Notes on a minibinder against a bacterial 2Fe-2S iron-sulfur protein

The target was a 2Fe-2S iron-sulfur cluster-binding protein from Bacteria, of a kind that typically carries electrons, and the binder was an 89-residue minibinder. Nothing described here was made or tested in a laboratory; the structures and the binding effects are all computed predictions.

Target sequence: MAGDREFEVELARSGVTLRVPARTSILDVVESAGLADLGSCYQGTCGSCETKLLAGSPDHRDSVLSADERAAGASMMLCVSRCASPRLVLDL
Starting binder sequence: SSKAALARAAAEALRANGYPVRIIEMPRVVRARVRFRGRYINVDAFFDREGRLRIILGRHPRRPKPTPEDRAFHERHKALIEAEFAANQ

Here is the predicted structure of the unmutated complex.
Amino acid sequence: MAGDREFEVELARSGVTLRVPARTSILDVVESAGLADLGSCYQGTCGSCETKLLAGSPDHRDSVLSADERAAGASMMLCVSRCASPRLVLDL
Amino acid sequence: SSKAALARAAAEALRANGYPVRIIEMPRVVRARVRFRGRYINVDAFFDREGRLRIILGRHPRRPKPTPEDRAFHERHKALIEAEFAANQ
Repeated sequence: MAGDREFEVELARSGVTLRVPARTSILDVVESAGLADLGSCYQGTCGSCETKLLAGSPDHRDSVLSADERAAGASMMLCVSRCASPRLVLDL
Repeated sequence: SSKAALARAAAEALRANGYPVRIIEMPRVVRARVRFRGRYINVDAFFDREGRLRIILGRHPRRPKPTPEDRAFHERHKALIEAEFAANQ
């Protein structure tokens, strides 16, 4: 829905928390901060931006993860997926 | 494995063309980081959800758009990587 909400993402290894605006991807925010260089397709199809999820509820929008991988909740694609909780914690 | 075969194919195709290349294996993508015309570009290979090999020129929003020379390089080496991968299966 065009009503995507902003949320926070904590980068556990970097020790920073970033705000992800409603119209900006997690990947764009973390790459603009110089904290990752993971992107390739930016369309949720290649998997290059896959990042381990340490906490929070992802809103998966990719075409990469299987149903079992989505259920396990161990990772997410930063270029297209968002957050269903107020906050995510990523292994970055 | 298929990813390892893909990494070998990418390395052989690019080495045969004389470009300095570093292969970076990511969980789902094999990245060939290539020194080309004084800068680095990424040629990224992966299998899509249908199991088909995809090879794309990696884009970063804050880097300049690919030049016609970058695209020509990509198209030539995409075909070579595909051929080398097929020969090793």

In the starting model, the binder sat over target loops running from Asp37 to Tyr42 and from Thr45 to Ser48, reaching Glu31 and Ser32 on one side and Glu50, Ser63, Val64 and Glu69 on the other. Much of its contact came from arginines. Binder Arg28, in a loop, made salt bridges with target Glu50 and Glu69; Arg63 made one with target Asp37; and Arg62 hydrogen-bonded to target Ser32 and to the backbone of Glu31. On the binder's strands, Arg31 hydrogen-bonded to the backbone of target Gly39 and Asp44 to target Ser40. Met26 and Val29 lay against target Ser48, Phe46 against Cys46, and Ile56 against Ser40 and Cys41. Arg49 touched target Ser63 but had a like charge, target Arg70, close by. Through its own backbone, Arg59 hydrogen-bonded to target Ser40 and Tyr42. Each round below was compared with the best design so far, which at first was this one.

The first round altered the binder by R31H+D44Y, two strand positions. Its predicted grip on the target was greatly loosened, and the starting design was kept. Arg31 had held the backbone of target Gly39, and Asp44 had both touched and hydrogen-bonded to target Ser40. The model gave no placement of the mutant that could be trusted, so the new contacts are unknown. Tyrosine is much bulkier than aspartate and carries no charge, which may have cost something beside Ser40, but the two mutations were not separated.

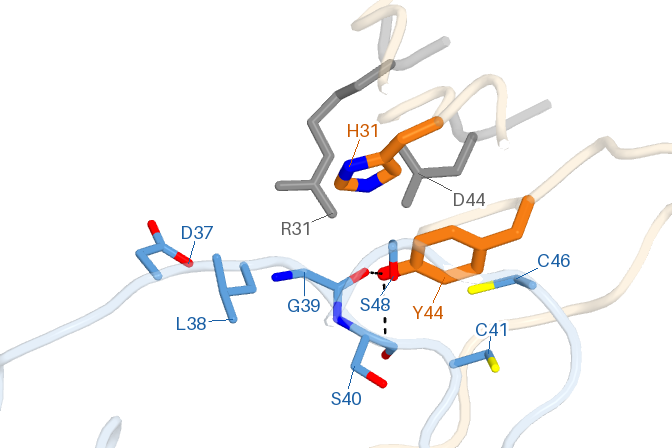
Close-up of R31H+D44Y, with the old side chains in gray, the new ones in orange and target residues Asp37, Leu38, Gly39, Ser40, Cys41, Cys46 and Ser48 in blue. Only one of the repeated predictions is pictured each time, with dashes for its possible hydrogen bonds; the discussion ignores those that don't recur across predictions.

Next came A16R, on the binder's first helix. The mutant was predicted to bind the target more avidly than the best design so far, and it was carried forward. Neither the old alanine nor the new arginine had a steady contact with the target. The only listed change was at binder Arg28, which no longer touched target Gly47 but kept its salt bridges. The contacts do not explain the gain.

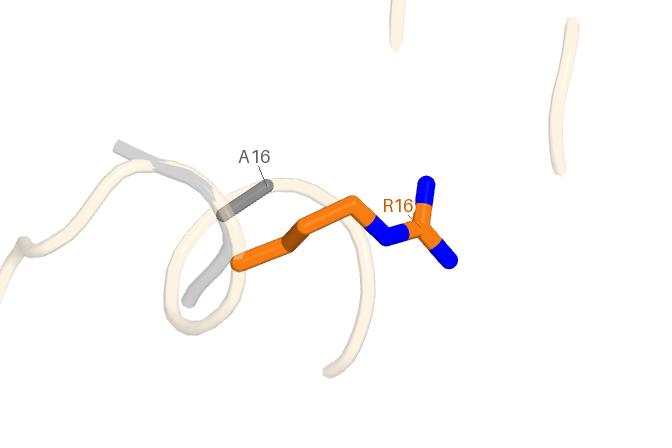
Close-up of A16R, with no target residue near enough to be drawn.

Variant R49F+R63K, both in binder loops, was scored against the target: a large predicted loss in affinity. The A16R design stayed the best. Arg49 had rested against target Ser63 and Val64, with Arg70 uncomfortably near, while Arg63 had paired with target Asp37. Phenylalanine removed the like charge and lysine kept a positive one, yet the complex could not be modelled with confidence. Neither change can be blamed alone, and the contacts offer no reason.

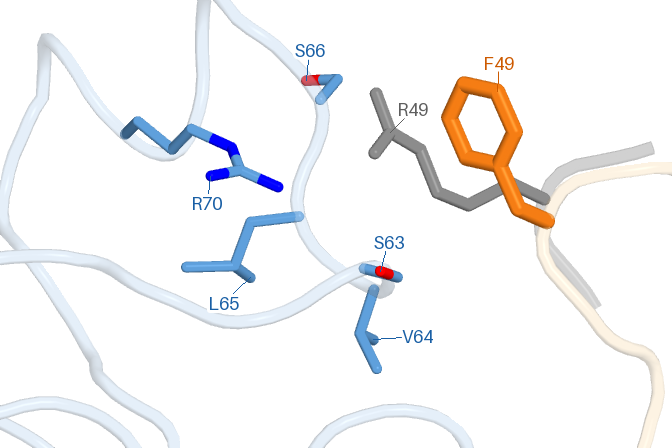
Close-up of R49F, with target residues Ser63, Val64, Leu65, Ser66 and Arg70.

The binder was then altered by R28K+R49F. Its grip on the target was predicted to be much looser, and the mutations were dropped. Arg28 had been paired with target Glu50 and Glu69 while also lying against Glu50 and Val64. Lysine keeps the charge but has a different, slimmer end group, so it may not have served both acids equally well. That remains a guess, since R49F was present too and no dependable arrangement emerged.

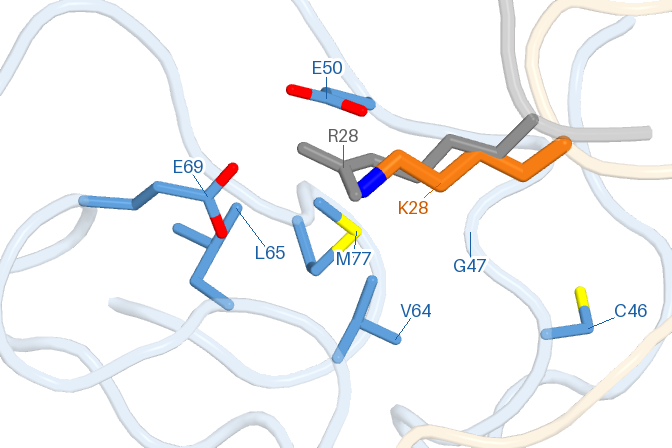
Close-up of R28K, with target residues Cys46, Gly47, Glu50, Val64, Leu65, Glu69 and Met77.

The following round paired H60N, in a binder loop, with F85Y, on its second helix. The H60N+F85Y mutant was predicted to bind the target more avidly than the best design so far, and both mutations were carried forward. His60 had hydrogen-bonded to target Glu31 and lain against Tyr42; Asn60 made only slight contact with Glu31, Asp37 and Tyr42. Position 85 had no steady contact before or after. Meanwhile binder Arg62 gained a salt bridge with target Glu31. That new charge pairing may have contributed, but which mutation brought the gain is not known.

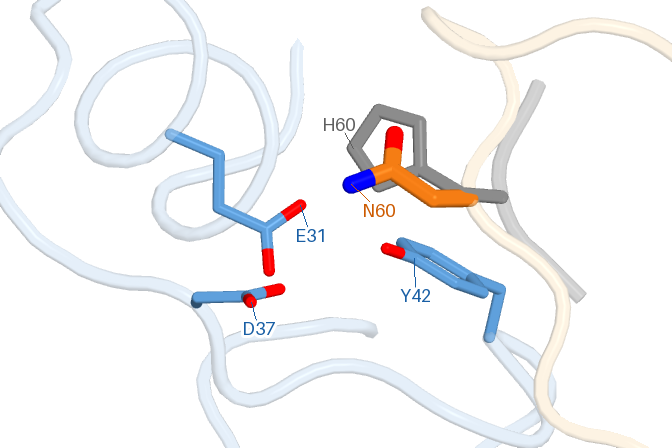
Close-up of H60N, with target residues Glu31, Asp37 and Tyr42.

Variant R28D, a single mutation, was scored against the target: a large predicted loss in affinity. It was not kept. Here the charge at position 28 was reversed, putting an acid where arginine had been paired with target Glu50 and Glu69. Repulsion between like charges is a likely reason, although the model did not yield a binding arrangement firm enough to show it.

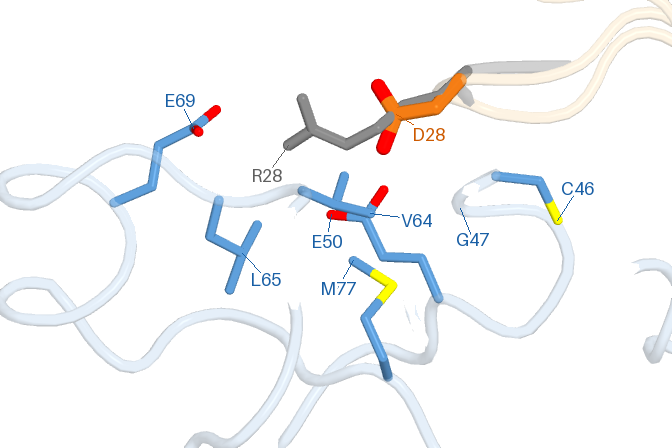
Close-up of R28D, laid onto the earlier design's pose, with target residues Cys46, Gly47, Glu50, Val64, Leu65, Glu69 and Met77.

The binder was next altered by R28H+F46S. Its predicted grip on the target was greatly loosened, and the best design so far was unchanged. Histidine is shorter than arginine and mostly uncharged at neutral pH, so it was probably a weaker partner for target Glu50 and Glu69. Serine was also far smaller and more polar than the Phe46 that had covered target Cys46. Either could have mattered; the new placement was too uncertain to tell.

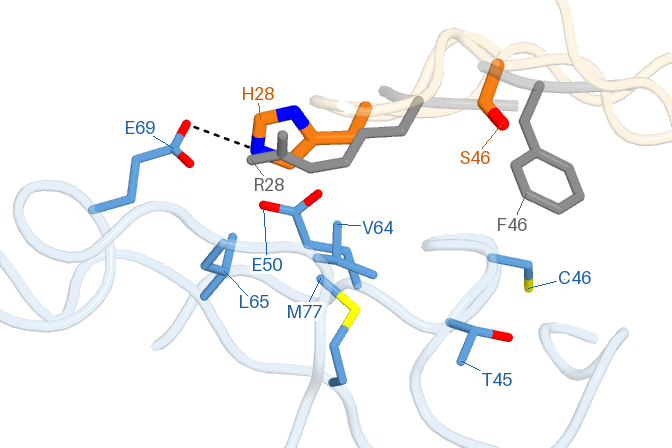
Close-up of R28H+F46S, with target residues Thr45, Cys46, Glu50, Val64, Leu65, Glu69 and Met77.

Then came P27A+D44F. The mutant was predicted to bind the target far less avidly than the best design so far, and it was set aside. Pro27, in a loop, had only grazed target Glu50, whereas Asp44 had hydrogen-bonded to target Ser40. Phenylalanine cannot form a side-chain hydrogen bond, so the loss of that partner is a plausible cause. The prediction again gave no settled complex, and P27A cannot be excluded.

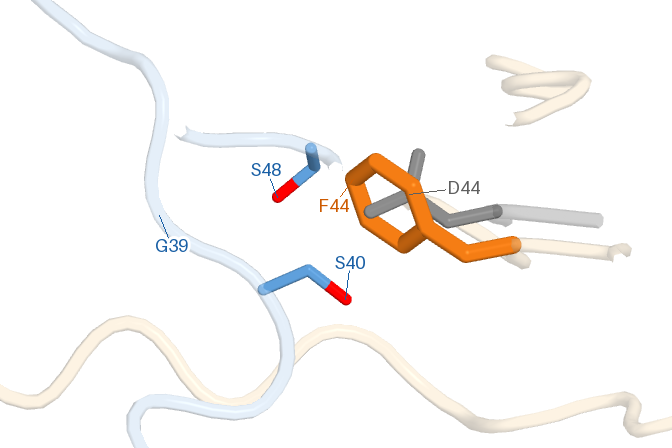
Close-up of D44F, with target residues Gly39, Ser40 and Ser48.

Variant F46L+R62Q was scored against the target: a predicted loss in affinity, less severe than a collapse. It was not adopted. Leu46 still covered target Cys46. Gln62 still lay against Glu31 and Ser32 and hydrogen-bonded to Ser32, but the salt bridges from Arg62 to target Asp28 and Glu31 were gone, as expected for a neutral side chain. That lost charge pairing probably hurt, even though binder Arg31 gained a salt bridge with Asp37. F46L may have had a share.

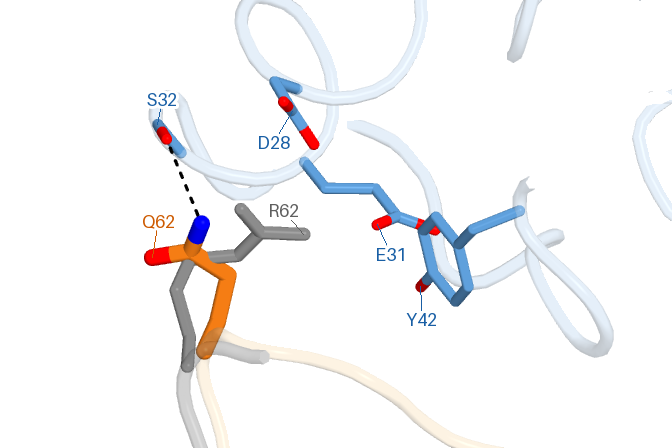
Close-up of R62Q, with target residues Asp28, Glu31, Ser32 and Tyr42.

Position 62 was then changed alone, by R62E. The binder's grip on the target was predicted to be much looser, and Arg62 was retained. Glu62 made only a slight contact with target Ser32, and both salt bridges vanished. A negative side chain facing Asp28 and Glu31 would be expected to be repelled. New contacts from binder Arg28 to target Gly47 and from Val29 to Cys46 did not make up for it.

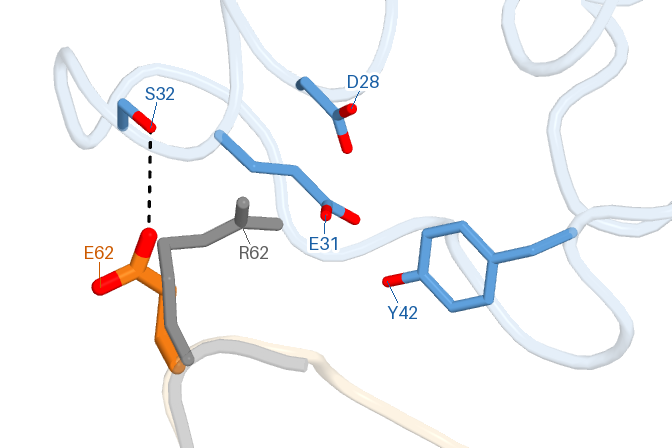
Close-up of R62E, with target residues Asp28, Glu31, Ser32 and Tyr42.

The next round made P27Y+V29I. The mutant was predicted to bind the target far less avidly than the best design so far, which stood. The whole binder shifted. Tyr27 now lay against target Ala36 and Leu38, with its backbone hydrogen-bonded to Asp37, and Ile29 still touched Ser48 as Val29 had. But Arg28 lost its salt bridge with Glu50, turning instead to the backbones of Ser48 and Glu50. The added bulk may have forced the move, though the pair leaves the culprit open.

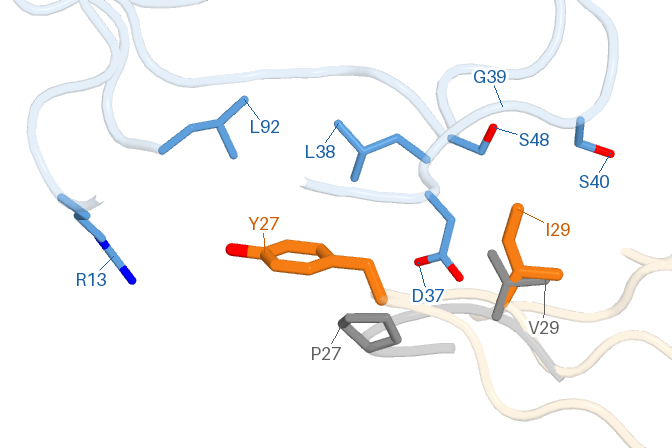
Close-up of P27Y+V29I, with the old binder laid onto the new pose and target residues Arg13, Asp37, Leu38, Gly39, Ser40, Ser48 and Leu92.

Variant R31H+R49V was scored against the target: a large predicted loss in affinity. It was rejected. Arg31 had held the backbones of target Asp37 and Gly39; His31 hydrogen-bonded to Ser48 instead. Val49 only grazed Ser63. Binder Met26 also lost its contact with Ser48, and Asp44 no longer lay against Ser40. Histidine's shorter reach is a possible reason, but Val49 was shorter than its arginine too.

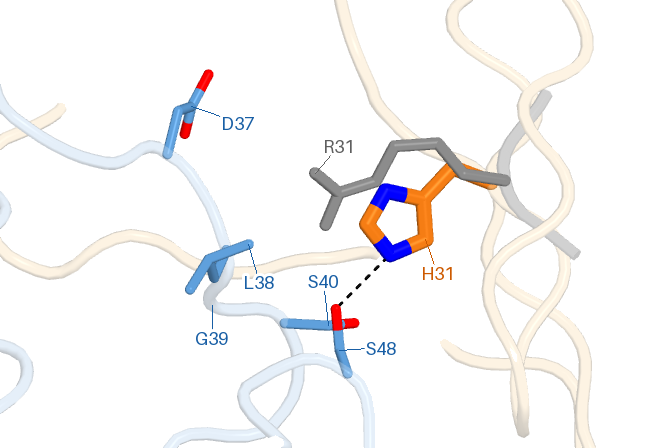
Close-up of R31H, with target residues Asp37, Leu38, Gly39, Ser40 and Ser48.

In the next round the binder was altered by R59L+N60F, neighbors in a loop. Its predicted grip on the target was greatly loosened, and neither mutation was kept. Leu59 had no steady contact, so both backbone hydrogen bonds made by Arg59, to target Ser40 and Tyr42, were gone. Phe60 lay against Asp37, and the binder shifted. Arg63 lost its salt bridge with Asp37, and Pro61 its contact with Tyr42. A large aromatic beside a charged residue seems a poor exchange, but the two effects cannot be split.

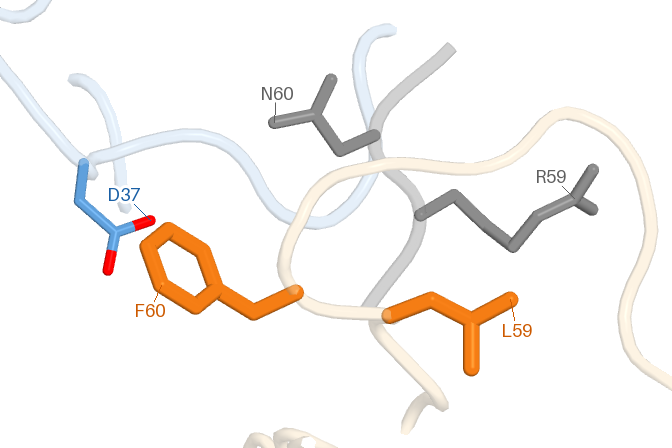
Close-up of R59L+N60F, with the old binder laid onto the new pose and target residue Asp37.

M26F+R28S followed. The mutant was predicted to bind the target far less avidly than the best design so far, and it was discarded. Met26 had rested against target Leu38 and Ser48, and Arg28 had its two acidic partners. Serine is short and uncharged, so it could not replace those salt bridges, which may account for much of the loss. No trustworthy pose showed what Phe26 did.

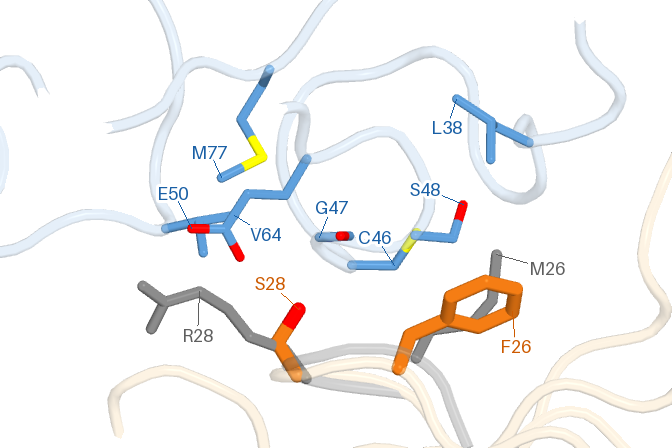
Close-up of M26F+R28S, laid onto the earlier design's pose, with target residues Leu38, Cys46, Gly47, Ser48, Glu50, Val64 and Met77.

Variant V29T+R31K was scored against the target: no real change in predicted affinity. Without a gain, it was not carried forward. Thr29 stayed against Ser48 and hydrogen-bonded to the backbones of target Cys46 and Ser48. Lys31 still reached the backbone of Gly39, and added a hydrogen bond to Ser48. Met26's contact with Ser48, Arg59's backbone hydrogen bond to Tyr42 and Arg62's salt bridge with Asp28 were lost. The new polar contacts may have offset these.

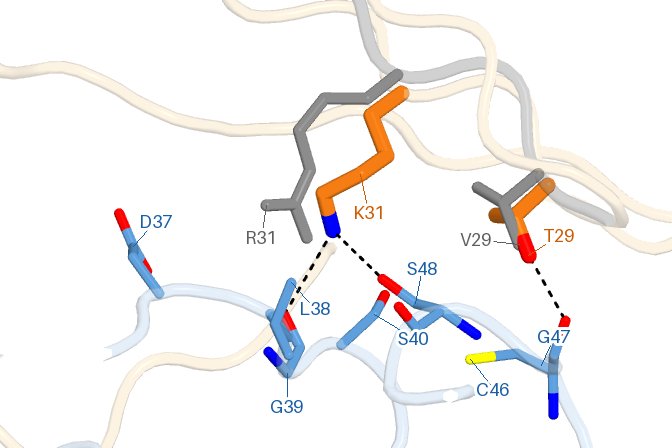
Close-up of V29T+R31K, with target residues Asp37, Leu38, Gly39, Ser40, Cys46, Gly47 and Ser48.

R33I, on the same binder strand, was made alone. The binder's grip on the target was predicted to be looser, and the arginine stayed. Arg33 had made only slight contact with target Asp37, and Ile33 made none that was steady. Losing a positive charge near an acid is a reasonable explanation. Arg59's backbone hydrogen bond to Tyr42 also went, but the previous round had lost it without a net penalty.

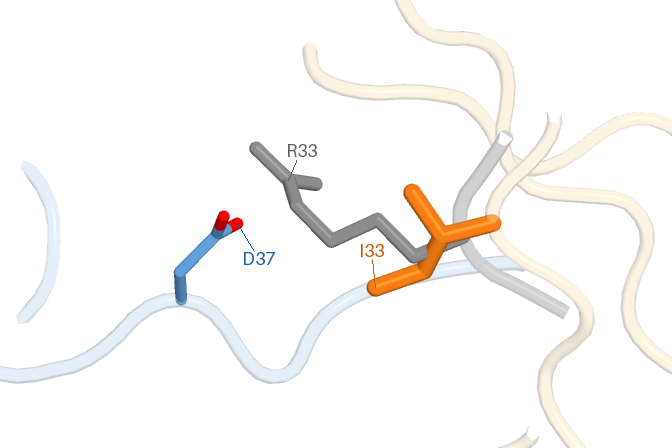
Close-up of R33I, with target residue Asp37.

The R28W+R31I mutant was predicted to bind the target far less avidly than the best design so far, and was not kept. Tryptophan brought size and aromaticity but no charge for target Glu50 and Glu69, while isoleucine could not hydrogen-bond through its side chain to the backbones of Asp37 and Gly39. Both losses may have counted; the modelled complex was too unsure to apportion them.

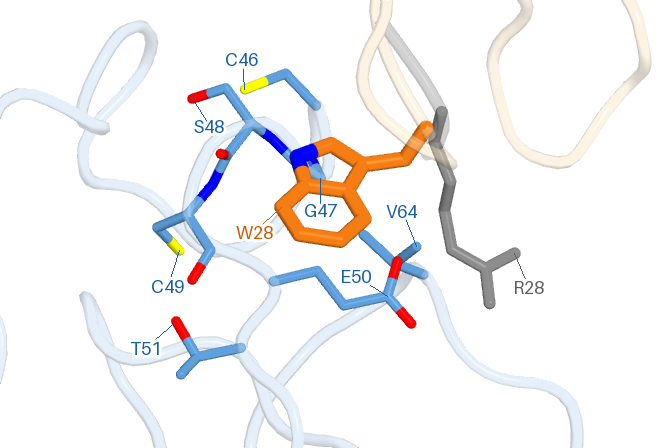
Close-up of R28W, laid onto the earlier design's pose, with target residues Cys46, Gly47, Ser48, Cys49, Glu50, Thr51 and Val64.

Variant R28Y, a single mutation, was scored against the target: a large predicted loss in affinity. Arg28 was kept. Tyrosine is polar and aromatic but normally uncharged, so it could not restore the salt bridges with target Glu50 and Glu69. That is the likeliest reason, though no reliable pose was available to check it.

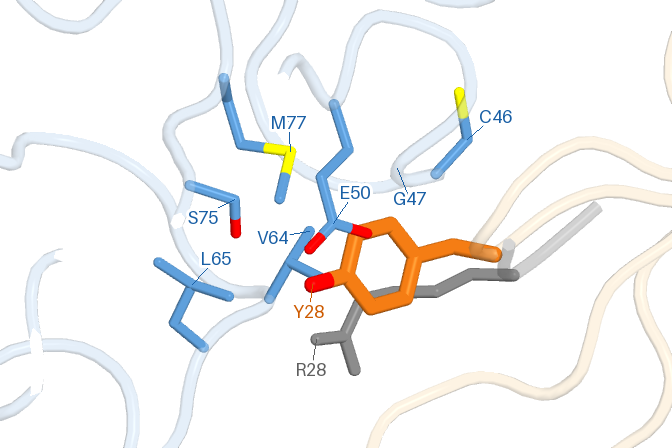
Close-up of R28Y, laid onto the earlier design's pose, with target residues Cys46, Gly47, Glu50, Val64, Leu65, Ser75 and Met77.

The overall best design was therefore the start plus A16R+H60N+F85Y, with a large predicted improvement over the start.

Final binder sequence: SSKAALARAAAEALRRNGYPVRIIEMPRVVRARVRFRGRYINVDAFFDREGRLRIILGRNPRRPKPTPEDRAFHERHKALIEAEYAANQ

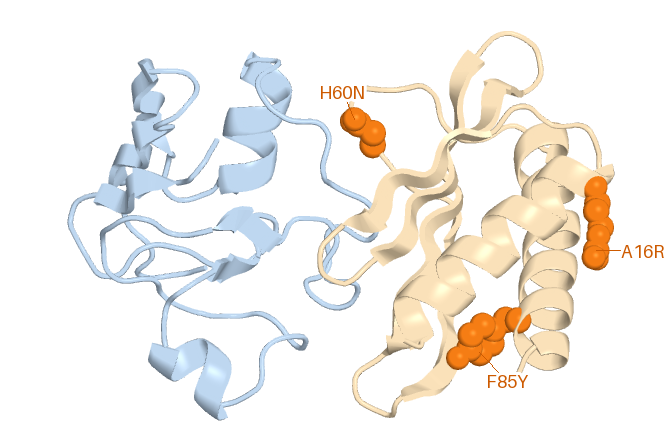
The whole final complex, with the target in pale blue, the binder in pale orange and the side chains that differ from the start as orange spheres.

Taken together, the predictions favor a binder that meets this target's acidic patches with arginine. Position 28 is the clearest case: aspartate and tyrosine each failed alone, and lysine, histidine, serine and tryptophan failed in pairs, so arginine opposite target Glu50 and Glu69 looks hard to replace. Position 62 also favors arginine, facing Asp28 and Glu31; glutamate was much worse alone, and glutamine was worse alongside F46L. Arg33 is worth keeping near Asp37. At position 31, a long side chain able to hydrogen-bond to the target's backbone seems best: lysine was tolerated with V29T, while histidine and isoleucine appeared only in losing pairs.

Elsewhere the advice is softer, because the evidence comes from pairs. The predictions favor a small acidic residue at 44 beside Ser40, rather than a bulky aromatic, and a hydrophobic one at 46 over Cys46. They favor leaving Arg49, Arg59 and Arg63 alone, and avoiding bulk at 27 and 60. Position 29 accepted threonine in a neutral pair. The gains at 16, and at 60 with 85, show that helpful mutations can lie outside the main contacts, for reasons these models do not reveal.